Q: The target is flavin-dependent thymidylate synthase from Nocardia, and the binder is a nanobody.

Target sequence: MSLFVQPHVALIATTSLWLPDTPDYSLGEDSLDDGEELAVFAGRTCYQSWERPNPETATTRGYLKNILRQKHWSVLEHANATFYITGVSRSLTHELIRHRHIPRSELSQRYVDADEINFVIPPLYENDPEAIHDLEQSARAALSKYHKWVDIYRGRGASHKEAREAARAHLPGNAETRIVVTGNYRAWIDFLIQRDADGVDKEMRRIAAWIGRELRDQAPNVFGPSAREIWQPSSTQAA

Starting nanobody: EVQLVESGGGVVQPGGSLRLSCVASRIIVRHHIMAWYRQTPGNQRDWLATINKKDETRYADSVKGRFTVSRDNAKNTVYLQMNSLRPEDTALYYCRDLKLQYWGQGTLVTVSS

Co-folded model of the target and the binder:
């Protein structure tokens, strides 16, 4: 019987583009992600750059690359991506909620059925049977204390919510949680700069790298390797 | 140059159905936001339906439930299925590429008893 779960990251929502009924201007013929095209639409609106004499920026892709090079970040704030993240620790989500511009909704421990509490193996332990065994023993002891004190206070007349609220103090930081997170493209760039980097907590870096791959596949002209070299150049990364 | 060619117009009795086609050249319709409009003799082009790159659709209230926009990417064609046609649906019907702002030449639909 395993108490442990594996992490998962799912991209569950992205911005859809709907152009105005009577647009005064046109975009380029090349096709990009809707969020990328929205950024270009916003940029051309802001700077009134609908005439395209420069061949390098005449295309939607070329204009977007110029946005990145010129650091016109505000136009990247219009498009959003939403992720559903499961099988991650409370310790991870405690750090994740520090990102001011990434709204989130997390599983509440006050409402969770005690029989369904799972735990996360830290990445460092994944190939260490002794560490995993000790972690499992710690998790089972914590669950035992959790159930004990839920039952005691339920017997004393506390609501399930009140009993769980207090008893969760027995649960370790590697108790599993689930979280929905949304950020605009600029917010995800900032997140990836901070969390997909050397020296970051291994669980966090794994999740950040996974988010980065999903965003790369979704919007390669903002999150692909060529674009990432613009906003996270290798020569400026700290070890 | 981009061309949008509408077809499938004709004369139909009230309550009837027609399917309009818009065949595109020099663009790939899967990569564009495509819309249908109609123009009555009063010289106004009214928006009817839009299909975006994700195949999501929106409709004007006057046609919702009766008209359906769809796309066949293999044929590079956008369709407007028109059911329960009424005399007030008599118009010249246009396909439009909202991304590049091209219009077709239109196809005439006449609904008469």
């Amino acid at each position: 019987m395993s108490l442990f779960v594996q992490p998962h990251v799912a991209l569950i929502a992205t911005t859809s583009l709907w152009l105005p009924d009577t647009p005064d201007y046109s975009l380029g013929e090349d096709s990009l992600d809707d969020g990328e095209e929205l950024a270009v639409f916003a940029g051309r609106t802001c700077y009134q750059s609908w005439e395209r004499p420069n061949p390098e920026t005449a295309t939607t892709r070329g204009y977007l690359k110029n946005i990145l090079r010129q650091k016109h970040w505000s136009v990247l704030e219009h498009a959003n991506a939403t992720f559903y993240i499961t099988g991650v620790s409370r310790s991870l989500t405690h750090e994740l909620i520090r990102h001011r511009h990434i709204p989130r909704s997390e599983l509440s421990q006050r409402y969770v059925d005690a029989d369904e509490i799972n735990f996360v193996i830290p990445p460092l332990y994944e190939n260490d049977p002794e560490a995993i065994h000790d972690l499992e023993q710690s998790a089972r002891a914590a669950l035992s204390k959790y159930h004990k004190w839920v039952d005691i206070y339920r017997g004393r007349g506390a609501s399930h919510k009140e009993a769980r609220e207090a008893a969760r103090a027995h649960l370790p930081g590697n108790a599993e949680t689930r979280i929905v997170v949304t950020g605009n493209y600029r917010a995800w760039i900032d997140f990836l700069i901070q969390r997909d980097a050397d020296g970051v907590d291994k669980e966090m870096r794994r999740i950040a790298a996974w988010i980065g791959r999903e965003l790369r596949d979704q919007a390669p002209n903002v999150f692909g390797p060529s674009a990432r070299e613009i906003w996270q150049p290798s020569s400026t990364q700290a070890a | 140059e981009v061309q949008l060619v509408e077809s499938g117009g004709g004369v139909v009795q009230p309550g009837g159905s027609l399917r309009l086609s818009c065949v595109a050249s020099r663009i790939i319709v899967r990569h564009h936001i495509m819309a249908w409009y109609r123009q009555t003799p009063g010289n106004q082009r009214d928006w009817l339906a839009t299909i975006n790159k994700k195949d999501e659709t929106r409709y004007a209230d006057s046609v919702k439930g009766r008209f359906t926009v769809s796309r066949d990417n293999a044929k590079n064609t956008v369709y407007l299925q028109m059911n329960s046609l009424r005399p007030e649906d008599t118009a010249l019907y246009y396909c439009r590429d909202l991304k590049l702002q091209y219009w077709g030449q239109g196809t005439l639909v006449t609904v008469s008893s």

With each chain numbered sequentially, rather than by an antibody scheme, how does this design sit?

A: All structures and binding outcomes here are computed, not measured. The nanobody lies along a target loop running from Thr15 to Asp33. Its CDR2 surrounds target Trp18, while binder Ile33, Leu98 and Lys99 meet target Leu19. Binder Tyr37 and Arg96 hold target Asp21, and binder Lys53 pairs with Asp34 and Glu37 on a target helix.

Q: Binder Glu56 hydrogen-bonds to target Ser16 and touches Trp18; binder Leu100 rests on target Glu29. How would a design carrying E56D and L100F fare?

A: Likely far worse than the start. No reliable pose emerges, so neither mutation can be singled out.

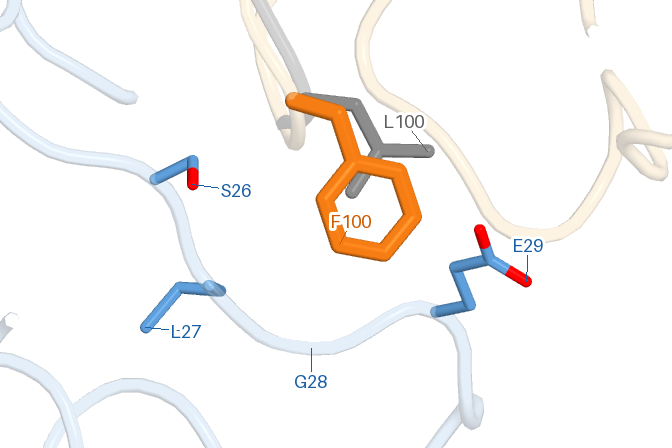
L100F overlaid on the earlier pose near target Gly28 and Glu29, with the old side chain gray, the new one orange and target residues blue. Throughout, dashed lines are the polar contacts of just the one model drawn; the text follows the consensus of the predictions, so the two can differ.

Q: Binder Ile33 touches target Leu17 and Leu19, while binder Met34 makes no lasting contact. True or false: I33F with M34F strengthens binding.

A: False; predicted binding is essentially unchanged, so the start stays. Phe33 meets the same leucines and Phe34 remains uninvolved, suggesting that extra hydrophobic bulk adds little.

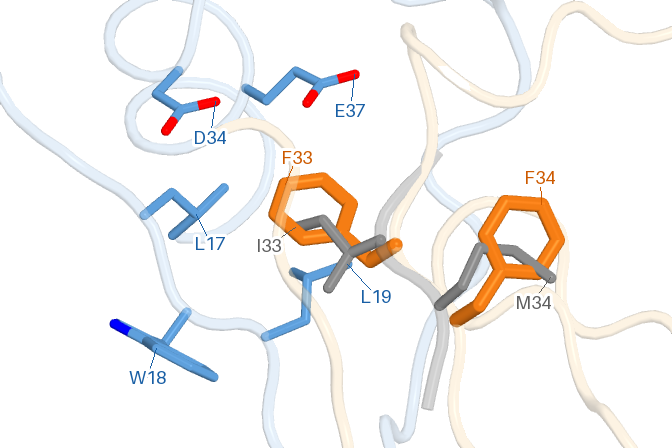
I33F and M34F with target Leu17, Trp18 and Leu19.

Q: Is the interaction likely to be reinforced by I33R and R96G, changing that leucine contact and a hydrogen bond to target Asp21's backbone?

A: No, likely badly undermined. The binder finds no convincing placement. A charge beside the leucines or the loss of Arg96 could be responsible.

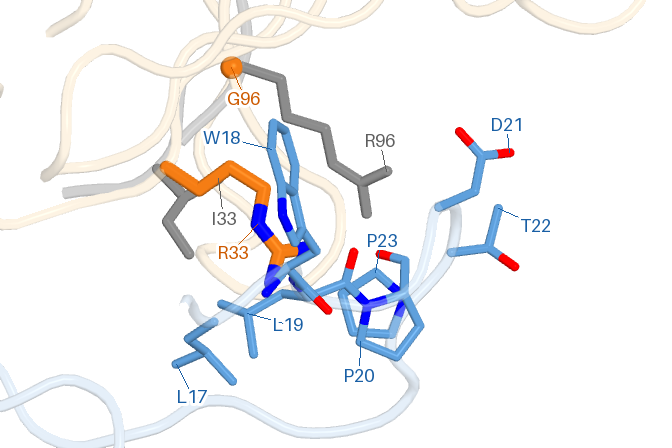
I33R and R96G overlaid on the earlier pose, along target Leu17 to Pro23.

Q: N52P changes a residue lying against target Trp18, and R96K shortens the side chain reaching Asp21. Keep or toss?

A: Toss; predicted binding worsens greatly, with no dependable pose. Proline might distort CDR2, but its effect is not separated from the lysine's.

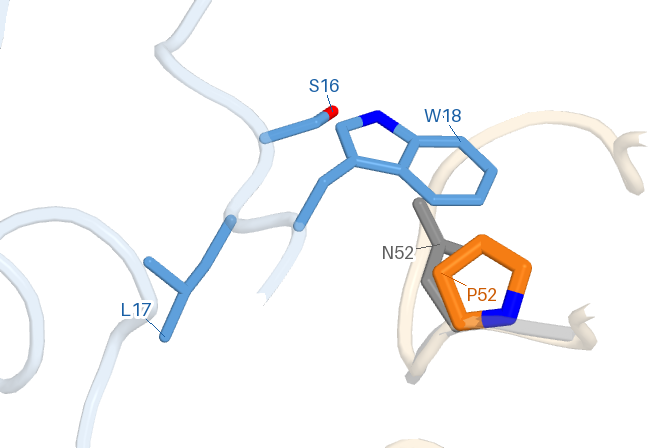
N52P overlaid on the earlier pose, near target Ser16, Leu17 and Trp18.

Q: Binder Lys99 touches target Leu19 and Leu27, bonds to the backbones of Leu27 and Asp30, and salt-bridges Glu37. How would K99F fare?

A: Likely far worse than the parent sequence. The pose becomes uncertain, plausibly because phenylalanine's ring can supply neither a salt bridge nor a hydrogen bond.

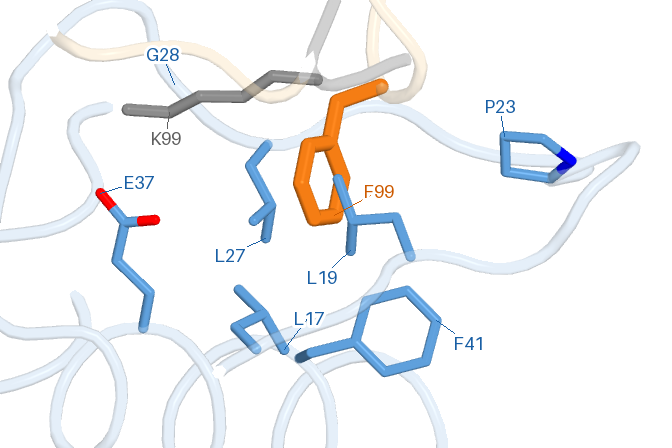
K99F overlaid on the earlier pose, near target Leu19, Leu27 and Glu37.

Q: Binder Leu98 sits against target Leu19. True or false: L98E strengthens binding.

A: False; binding is predicted to weaken. No trustworthy pose remains, but a carboxylate probably suits neither the target's greasy Leu19 nor its nearby acidic Asp21.

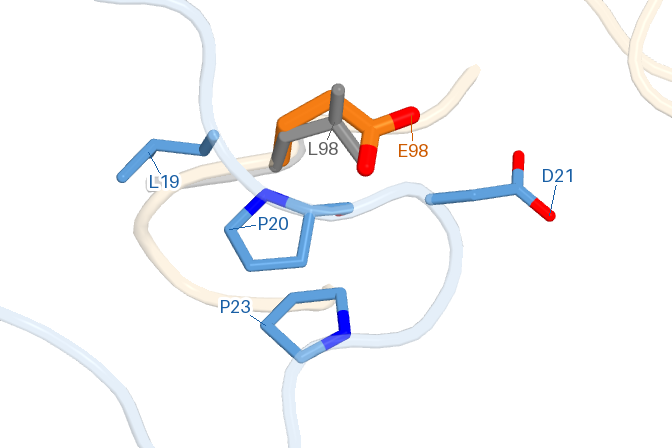
L98E overlaid on the earlier pose, near target Leu19 and Asp21.

Q: Is I33Q, at the contact with target Leu17 and Leu19, likely to reinforce the interaction?

A: Yes, likely reinforced, and it enters the parent sequence. Gln33 hydrogen-bonds to both leucines' backbones while touching target Trp18 and Leu19. Its amide seems to satisfy exposed backbone groups that isoleucine cannot. Binder Arg96 also gains a bond to target Thr22's backbone, and binder Leu98's backbone gains one to target Tyr25.

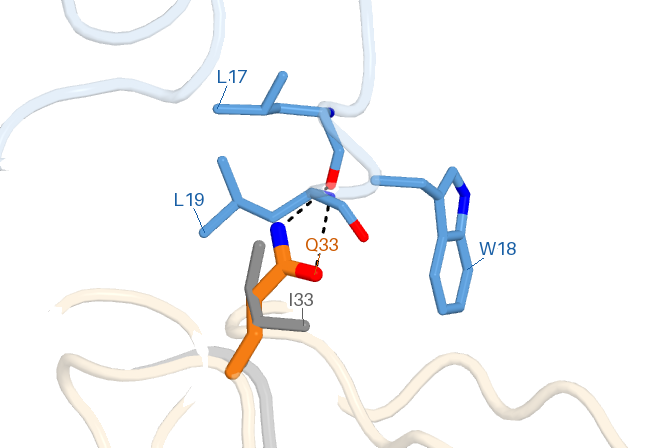
I33Q with target Leu17, Trp18 and Leu19.

Q: Binder Leu98 now contacts target Leu19 and Tyr25, and binder Leu100 target Glu29. L98F with L100P: keep or toss?

A: Toss; modelled binding worsens. Phe98 keeps Leu19 but loses the Tyr25 bond, and Pro100 only grazes target Ser26. Bonds to target Leu17 and Thr22 also disappear, suggesting that a bulkier, stiffer CDR3 unsettles its neighbours.

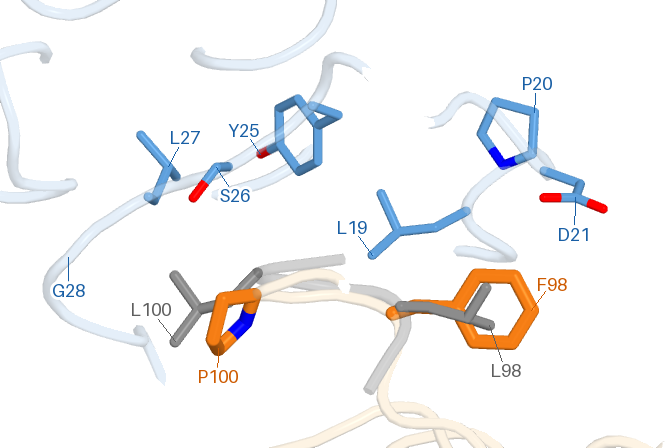
L98F and L100P with target Leu19, Tyr25 and Ser26.

Q: Binder His31 touches target Ser31, and binder Arg96 bonds to the target backbone at Asp21 and Thr22. How would H31K with R96F fare?

A: Likely worse than the parent sequence. Lys31 lies against target Asp30 and Leu32, Phe96 has no stable partner, and binder Gln101 loses its bond to target Tyr25. The missing hydrogen bonds may outweigh the new packing.

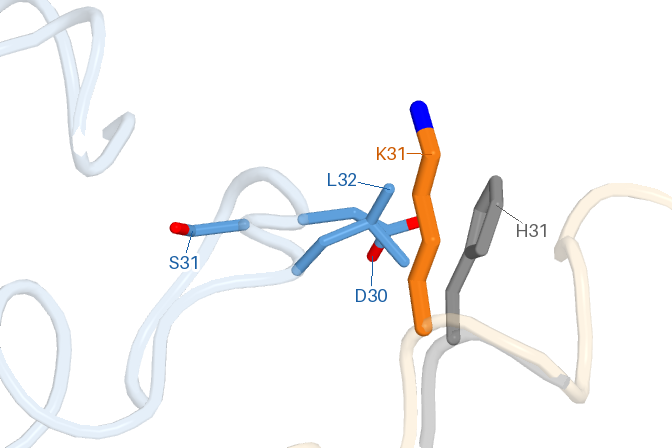
H31K with target Asp30, Ser31 and Leu32.

Q: Binder Lys54 bonds to target Thr14, Thr15 and Ser16, while binder Glu56 touches target Trp18. True or false: K54R with E56R strengthens binding.

A: False; expected binding stays about level, and neither is carried forward. Arg54 still bonds to both threonines and Arg56 still meets Trp18, so these long side chains appear able to do similar jobs.

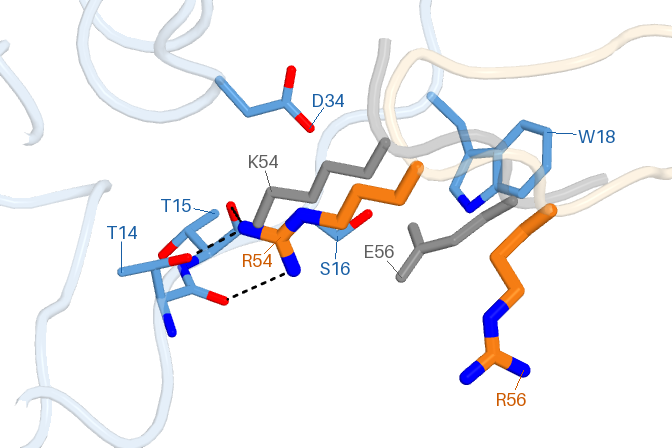
K54R and E56R with target Thr14, Thr15, Ser16 and Trp18.

Q: Is the interaction likely to be reinforced by L98V, at the contact with target Leu19 and Tyr25?

A: No, likely severely undermined. Val98 only brushes target Leu19 and Pro20, and bonds to target Tyr25, Leu17 and Thr22 vanish. Valine is probably too short to seat this part of the interface.

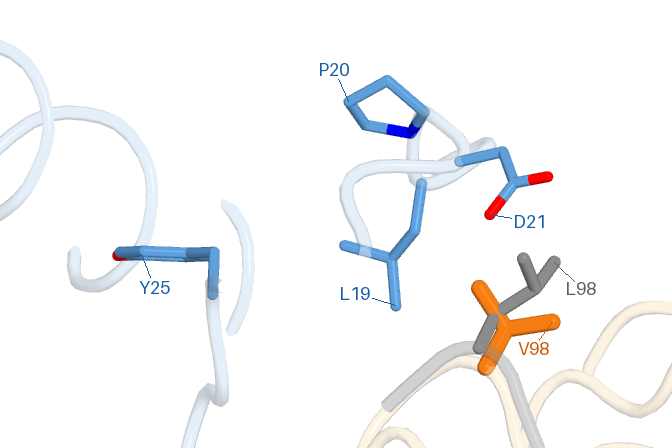
L98V with target Leu19, Pro20 and Tyr25.

Q: R96Y replaces the partner of target Asp21 and Thr22, and K99Y that of target Leu27, Asp30 and Glu37. Keep or toss?

A: Either; predicted binding is about the same, so the parent sequence stands. Tyr96 has no consistent contact, but Tyr99 touches target Leu19 and Leu27, retains the Leu27 backbone bond and hydrogen-bonds to Glu37. Its hydroxyl may supply what Phe99 lacks, although the two designs differ elsewhere too.

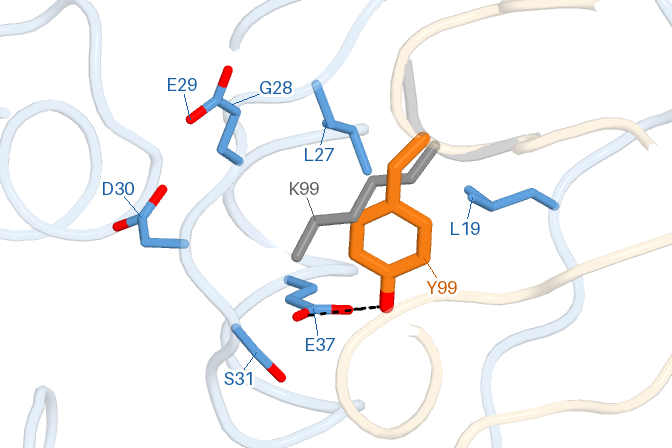
K99Y with target Leu19, Leu27 and Glu37.

Q: Binder Thr50 touches target Trp18; binder Lys53 bonds to target Leu32's backbone and salt-bridges Asp34 and Glu37. How would T50G with K53R fare?

A: Likely better, and both join the parent sequence. Arg53 keeps those interactions, leans on Leu32 and adds a bond to target Ser31's backbone. Gly50 hardly reaches Trp18, which gains a bond from binder Glu56, while the Gln33 bond to target Leu17 and the Leu98 bond to target Tyr25 lapse. Arginine's extra hydrogen-bond donors may help, but this round isolates neither mutation.

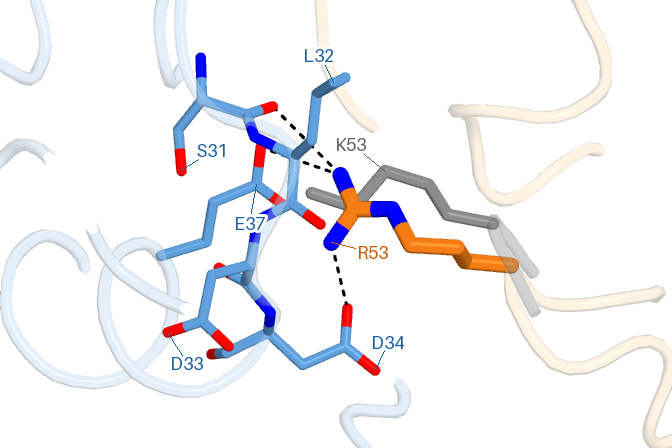
K53R with target Ser31, Leu32, Asp34 and Glu37.

Q: Binder Arg53 holds that network, and binder Arg96 now salt-bridges target Asp21. True or false: R53G with R96N strengthens binding.

A: False; computed binding gets much weaker. Gly53 scarcely meets target Asp34, and Asn96 makes no lasting contact. Losing salt bridges at both acidic sites is the likely cause.

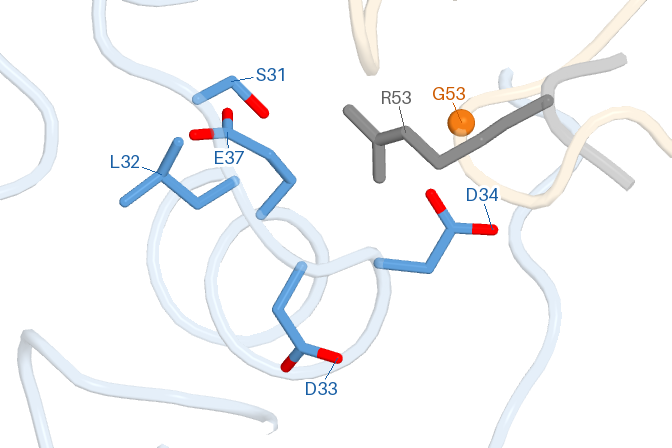
R53G with target Leu32, Asp34 and Glu37.

Q: Binder Arg58 lies against target Trp18. Is R58Y likely to reinforce the interaction?

A: No, likely greatly undermined. The binder adopts a different pose in which Tyr58 has no regular partner. Arginine may fit against the tryptophan in a way that a rigid ring cannot.

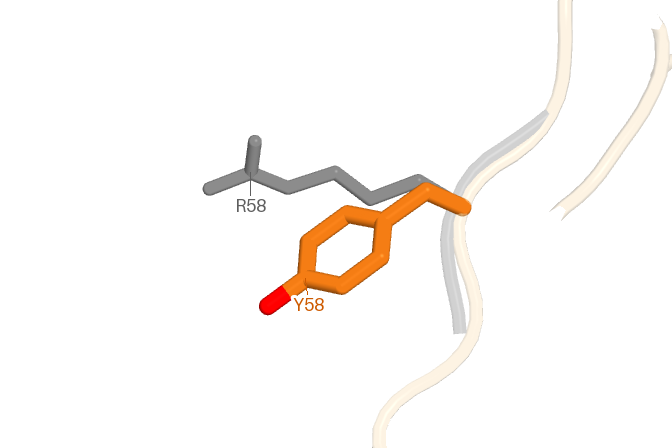
R58Y with the old binder overlaid on the new pose and no target residue close enough to draw.

Q: Binder Leu100 rests on target Gly28 and Glu29. L100Y: keep or toss?

A: Toss; binding is expected to worsen. Tyr100 touches the same residues, and binder Arg53 even gains a bond to target Asp33's backbone, so the contacts do not explain the decline.

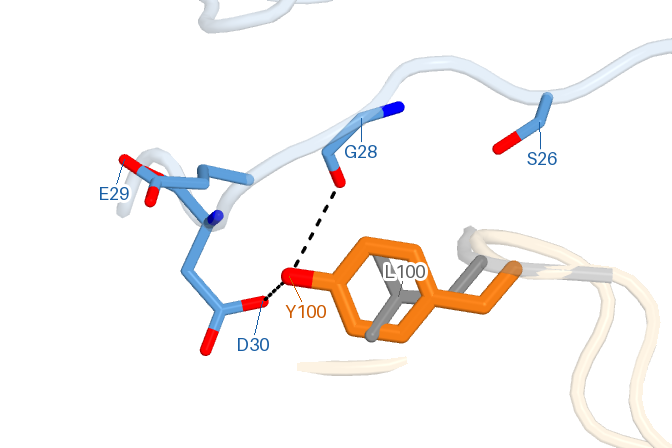
L100Y with target Gly28 and Glu29.

Q: Binder Glu56 bonds to target Ser16 and Trp18, and binder Arg58 flanks that tryptophan. How would E56I with R58T fare?

A: Likely worse than the parent sequence. Both new residues still touch Trp18, but Glu56's hydrogen bonds are gone. That loss, or the shorter side chain at 58, may be responsible.

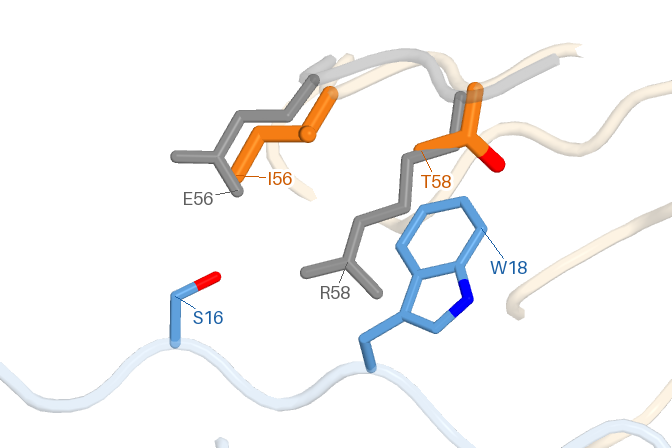
E56I and R58T with target Ser16 and Trp18.

Q: Which design comes out best overall?

A: The one carrying I33Q, T50G and K53R. It is predicted to bind far better than the start, with moderate confidence in the interface.

Final sequence: EVQLVESGGGVVQPGGSLRLSCVASRIIVRHHQMAWYRQTPGNQRDWLAGINRKDETRYADSVKGRFTVSRDNAKNTVYLQMNSLRPEDTALYYCRDLKLQYWGQGTLVTVSS

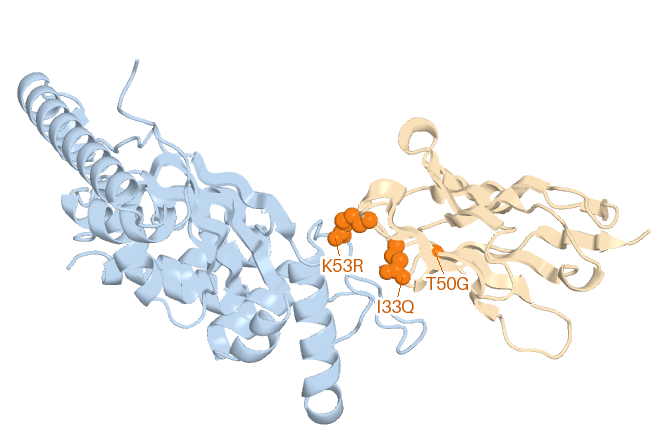
The final complex, with the target pale blue, the binder pale orange and the side chains changed by I33Q, T50G and K53R as orange spheres.

Q: What does this target want from a binder?

A: The predictions favor hydrogen bonds to its loop backbone and positive charges facing its acidic residues. On the binder, that means glutamine at 33, arginine at 53 (tried together with glycine at 50), and lysine or perhaps tyrosine at 99 to reach target Glu37. Binder Arg96 suits target Asp21, though it never changes alone and tyrosine is tolerated there alongside K99Y.

They also favor leucine at binder positions 98 and 100, arginine at 58 against target Trp18, and long polar side chains at 54 and 56. They argue against shortening 98 or making it acidic, placing phenylalanine at 99 or tyrosine at 58 or 100, and removing the arginines at 53 and 96 together.